Engineer: The target is Invasion associated locus B (IalB) protein from Acuticoccus.

Target sequence: MRSIAALILILFPLSASAQVPQLLQQYGDWEAYRYEANGKTTCYVLTKPKTLAPPNRNHGDVFFFLTTRPGDDVTNEASVLVGYPFAPDSTVTVDIDGREFTMFTKDDGAWVESPADEAQLVAAMRAGSRMTVKGKSARGTETTYTFSLSGVTAGSDRISSGCKN

Starting minibinder: LSEYKKYSDEELRIFIGLIDLVIDQLQSELEEAEASEANDEERIAYLRSQIEQEEELRDFAYSLLGLPPNPGYSKDYQ

Analyst: All structures and binding outcomes here are computed predictions, with no measurements behind them.

Engineer: What happens with E to Y at binder position 54, in helix 3?

Analyst: E54 rests against the target's Y35 and hydrogen-bonds to it. With tyrosine, computed binding goes down, so the starting design remains the running best. Y54 makes the same kinds of contact with Y35, which leaves the drop unexplained.

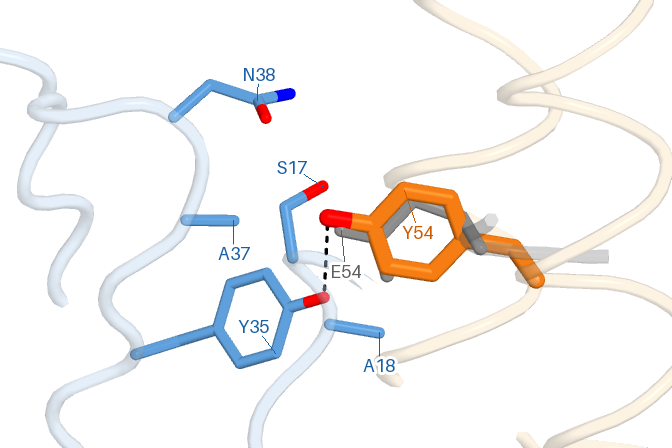
E to Y at position 54 near target Y35, with the old side chain gray, the new one orange and target residues blue. In every panel, a dashed line is a polar contact in that particular model; the text counts only contacts that most of the models share.

Engineer: And R to E at position 13, in helix 2?

Analyst: R13 forms a salt bridge with the target's D61. Predicted affinity falls, and arginine stays. E13 puts a negative charge beside that aspartate, so the likely cost is an attraction turned into a repulsion.

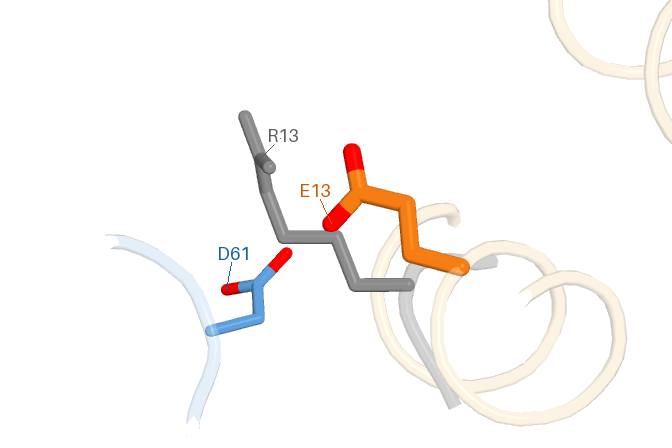
R to E at position 13, with target D61.

Engineer: What about F to P at position 15, in the same helix?

Analyst: F15 lies against target V20, P21 and Y33. Predicted binding is far weaker, and the mutant is dropped. Proline touches only P21. It also lacks the backbone NH that a helix uses for hydrogen bonding, so lost packing and helix strain may both contribute.

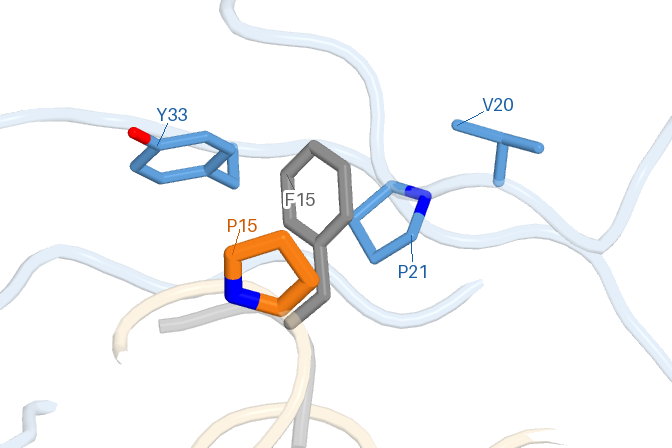
F to P at position 15, with target V20, P21 and Y33.

Engineer: How does E to V at position 54 fare?

Analyst: This removes the glutamate that hydrogen-bonds to target Y35. Computed binding is about unchanged, and E54 stays. Valine only grazes Y35, while binder Q78 gains a backbone hydrogen bond to target T141. The bond to Y35 seems dispensable, since tyrosine keeps it and does worse.

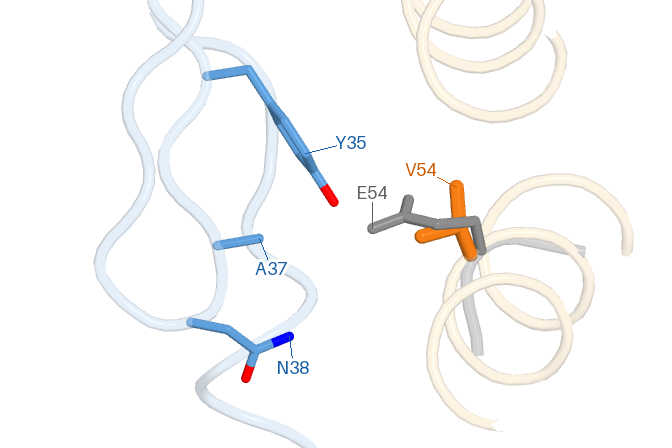
E to V at position 54, with target Y35, A37 and N38.

Engineer: What does L to N at position 21 do?

Analyst: L21, in helix 2, nestles against target Y44, F65 and L81. The mutation is predicted to be harmless, but is not carried forward. Asparagine still touches Y44 and F65 and adds a hydrogen bond to target S79, which may offset the lost contact with L81.

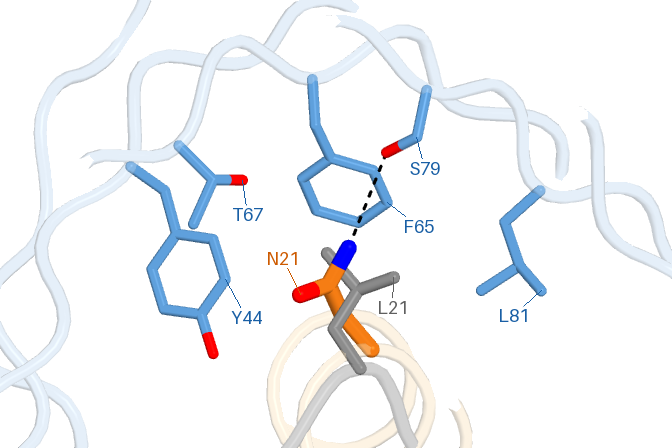
L to N at position 21, with target Y44, F65, S79 and L81.

Engineer: And D to Y at position 24?

Analyst: D24, also in helix 2, leans on the target's W111. Predicted affinity rises, and this mutant becomes the running best. Tyrosine keeps W111, reaches target L81 and K106, and hydrogen-bonds to the backbones of K106 and D108 and to the D108 side chain. Its ring probably covers nonpolar surface while its hydroxyl anchors the tip. Removing a negative charge near D108 may help too.

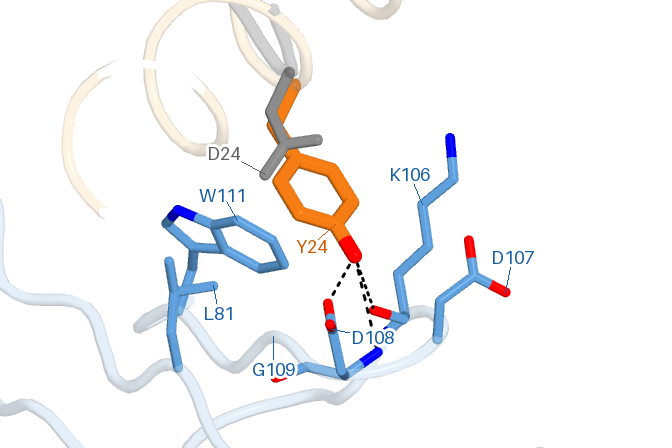
D to Y at position 24, with target L81, K106, D108 and W111.

Engineer: With Y24 in place, what about L to F at position 21?

Analyst: The leucine sits against target Y44, F65 and L81. Computed binding goes down sharply, so L21 stays. Phenylalanine leaves Y44 and F65 and lies against target S79, V80, L81, G109 and W111. Binder Y24 loses its hydrogen bonds to the target backbone, and binder Q25 its packing against target R69. The larger ring plausibly crowds the site that Y24 uses.

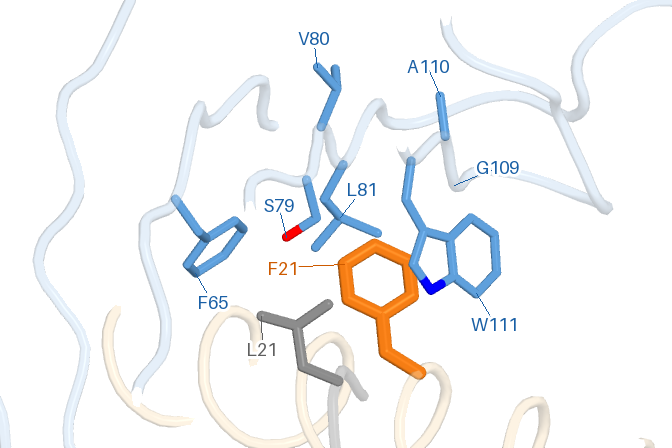
L to F at position 21, with target F65, S79, L81 and W111.

Engineer: What comes of L to M at position 18, in helix 2?

Analyst: L18 is surrounded by target P21, Y33, Y44, L46 and F65. Predicted affinity holds about level, and the running best stands. Methionine meets target Y44, F65 and T67 as the binder shifts, with binder I14 trading target Y33 for F65. Gains and losses across the interface appear to cancel.

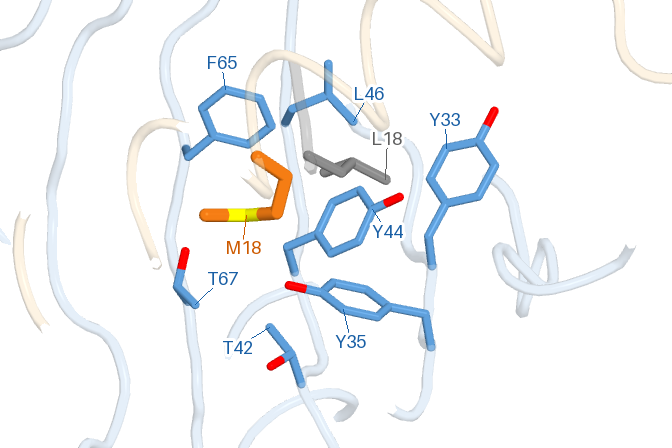
L to M at position 18, with target Y33, Y44, F65 and T67.

Engineer: And D to L at position 76, in the binder's tail loop?

Analyst: D76 only brushes target N58. The mutation is predicted to destabilize the complex and is set aside. Leucine is just as marginal there, so local contacts don't explain it. Elsewhere, binder Y24 loses its bond to the target's D108 backbone, and binder I14 and L57 lose target L46 and Q19 respectively, suggesting an indirect effect.

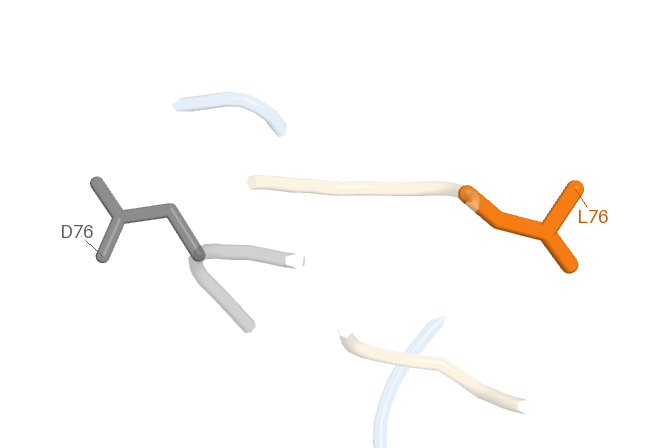
D to L at position 76, with the old binder overlaid on the new pose and no target residue near enough to draw.

Engineer: What about D to E at that position?

Analyst: Starting from the same glancing contact with target N58, predicted binding is much the same, and D76 stays. Glutamate hardly reaches N58 either, though neighboring tail contacts rearrange. This spot may suit an acidic side chain better than a greasy one.

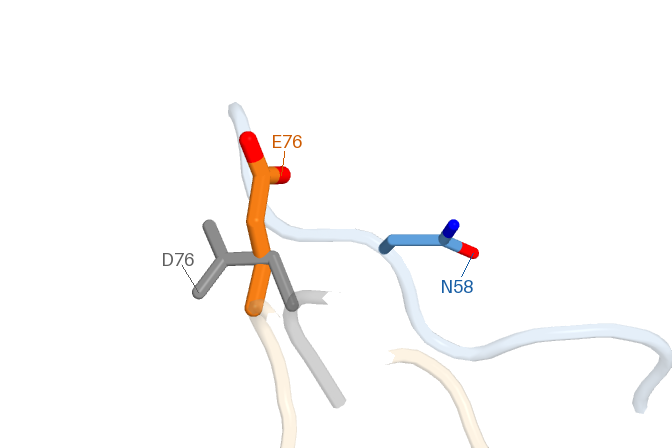
D to E at position 76, with target N58.

Engineer: How does L to S at position 18 turn out?

Analyst: Leucine covers the target patch of P21, Y33, Y44, L46 and F65. Computed binding scarcely moves, and serine is not adopted. It still touches P21 and Y44 and hydrogen-bonds to Y44, which may compensate for the lost nonpolar contact.

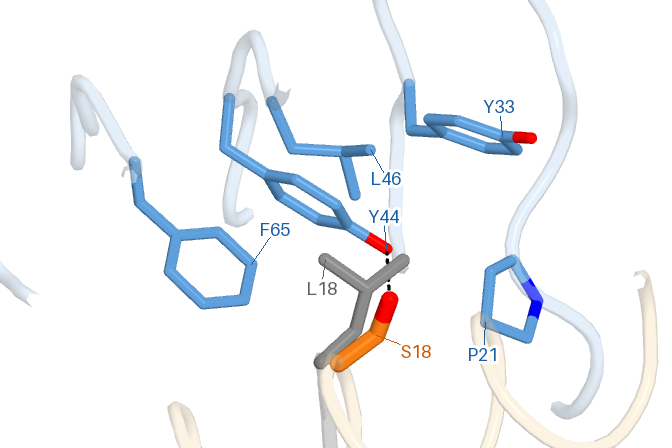
L to S at position 18, with target P21, Y33, Y44, L46 and F65.

Engineer: And E to Q at position 56, in helix 3?

Analyst: E56 has no lasting contact with the target. The mutation is predicted to be neutral, leaving the running best as it is. Glutamine finds no partner either, so this charge probably matters little to the interface.

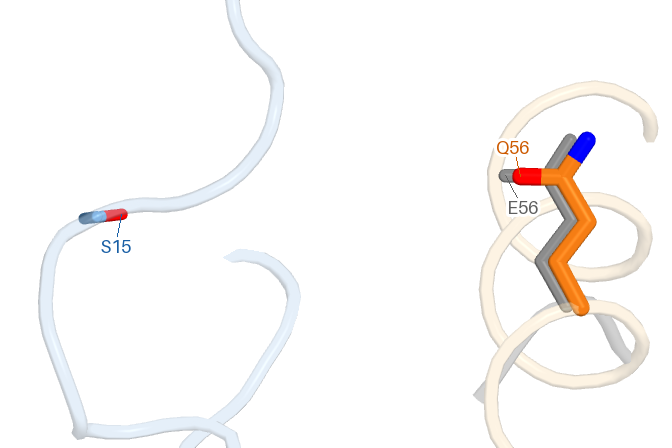
E to Q at position 56, with target S15.

Engineer: What does Q to Y at position 50 do?

Analyst: Q50, in helix 3, rests on target N38. Tyrosine is predicted to be harmful and is dropped. It reaches target A37 and K40 as well as N38, but the binder shifts: its I14 and L18 both lose target Y33, and L18 also loses target P21. That disturbed packing may outweigh the new contacts.

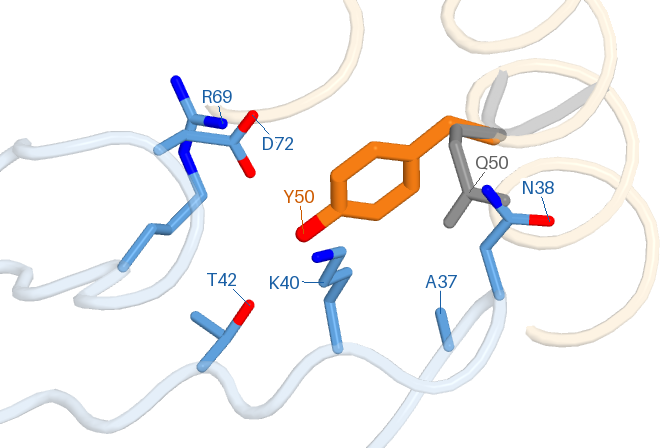
Q to Y at position 50, with target A37, N38 and K40 and the old binder overlaid on the new pose.

Engineer: What about Y to S at position 77, in the tail?

Analyst: Y77 lies against target Y84, P85 and R139. Predicted affinity is about the same, and tyrosine stays. S77 gives up that packing and makes a backbone hydrogen bond to R139, so the ring appears nonessential.

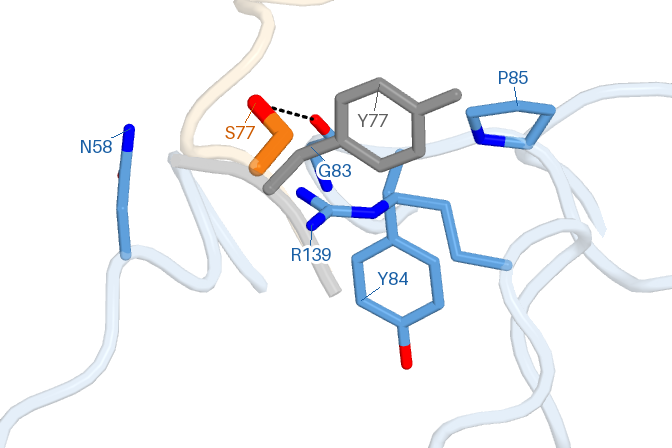
Y to S at position 77, with target Y84, P85 and R139.

Engineer: And E to W at position 31, in helix 2?

Analyst: E31 has a salt bridge to target K106. Computed binding stays roughly level, so the running best is unchanged. Tryptophan makes no consistent target contact. The bridge seems to contribute little, as is common for ion pairs exposed to water.

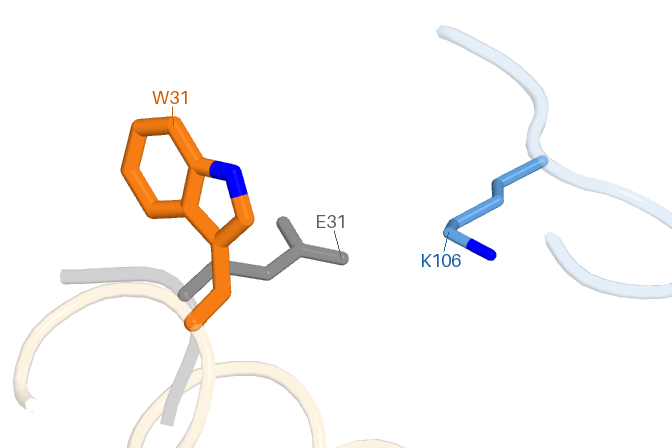
E to W at position 31, with target K106.

Engineer: How about Q to M at position 50?

Analyst: The glutamine sits against target N38. Methionine is predicted to be harmless, though it is not kept. It touches N38 too, and its flexible chain presumably fits where a rigid tyrosine ring forces an adjustment.

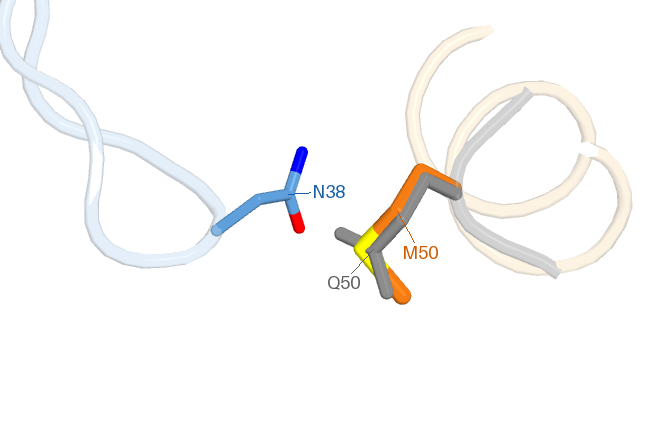
Q to M at position 50, with target N38.

Engineer: What happens with S to N at position 74, in the tail?

Analyst: S74 just skims target N58. Predicted binding is essentially unchanged, and serine stays. Asparagine grazes target G83 instead, while binder Y73 loses target G83 and D108 and binder Y77 loses target R139. These tail contacts seem to count for little.

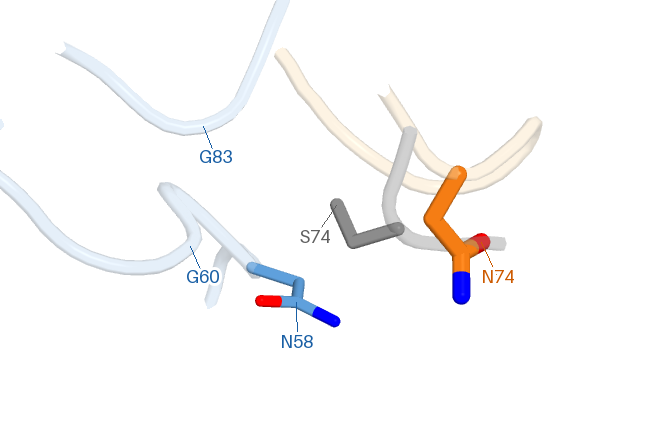
S to N at position 74, with target N58 and G83.

Engineer: And L to I at position 18?

Analyst: Leucine contacts target P21, Y33, Y44, L46 and F65. Computed binding goes up, making this mutant the running best. Isoleucine exchanges F65 for target Y35 and keeps the others. Binder E54 gains a hydrogen bond to target Q19, while binder Q78 loses one to target R57. Branching nearer the backbone may fit the Y33 and Y35 side of this patch, which neither methionine nor serine engages.

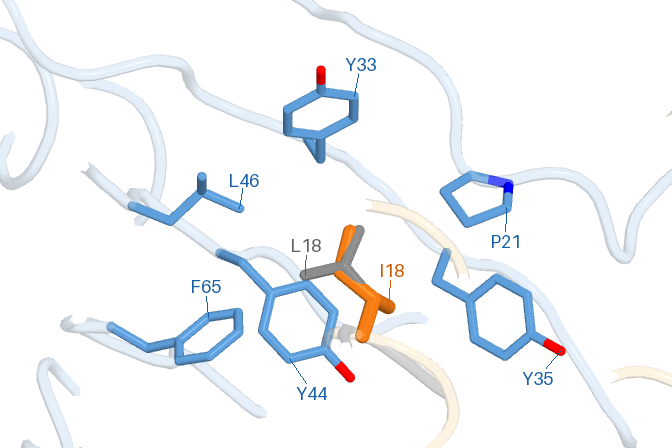
L to I at position 18, with target P21, Y33, Y35, Y44, L46 and F65.

Engineer: Which design is best overall?

Analyst: The one carrying D to Y at position 24 and L to I at position 18. Its predicted binding is far stronger than the starting design's, and its interface is modelled with confidence.

Final sequence: LSEYKKYSDEELRIFIGIIDLVIYQLQSELEEAEASEANDEERIAYLRSQIEQEEELRDFAYSLLGLPPNPGYSKDYQ

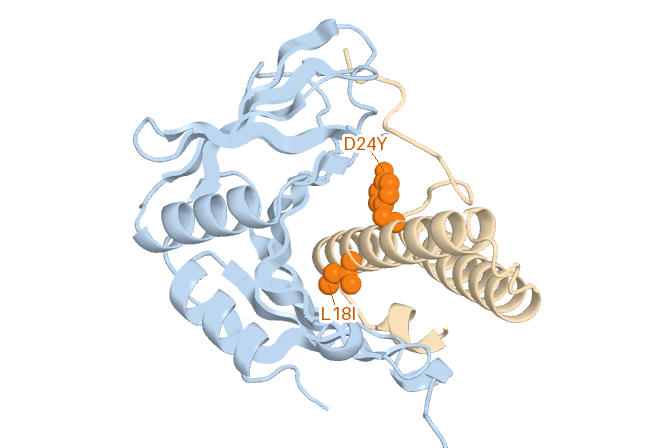
The final complex, with the target pale blue, the binder pale orange and side chains that differ from the start as orange spheres.

Engineer: What does this target want from a binder?

Analyst: The predictions favor an interface carried by helix 2, laid across the target's aromatic-rich strands. They prefer tyrosine at binder position 24, against target W111 and bonded to K106 and D108, and isoleucine at binder position 18, although that site tolerates leucine, methionine and serine. They also favor keeping binder F15 against target V20 and P21, a positive charge at position 13 facing target D61, and a modest side chain such as leucine or asparagine at 21.

They disfavor glutamate at binder position 13, proline at 15, phenylalanine at 21, tyrosine at 50 or 54, and leucine at 76. Positions 31, 56, 74 and 77 accept the replacements tried with little predicted change. Added bulk appears useful only where it fits without displacing the helix's other contacts.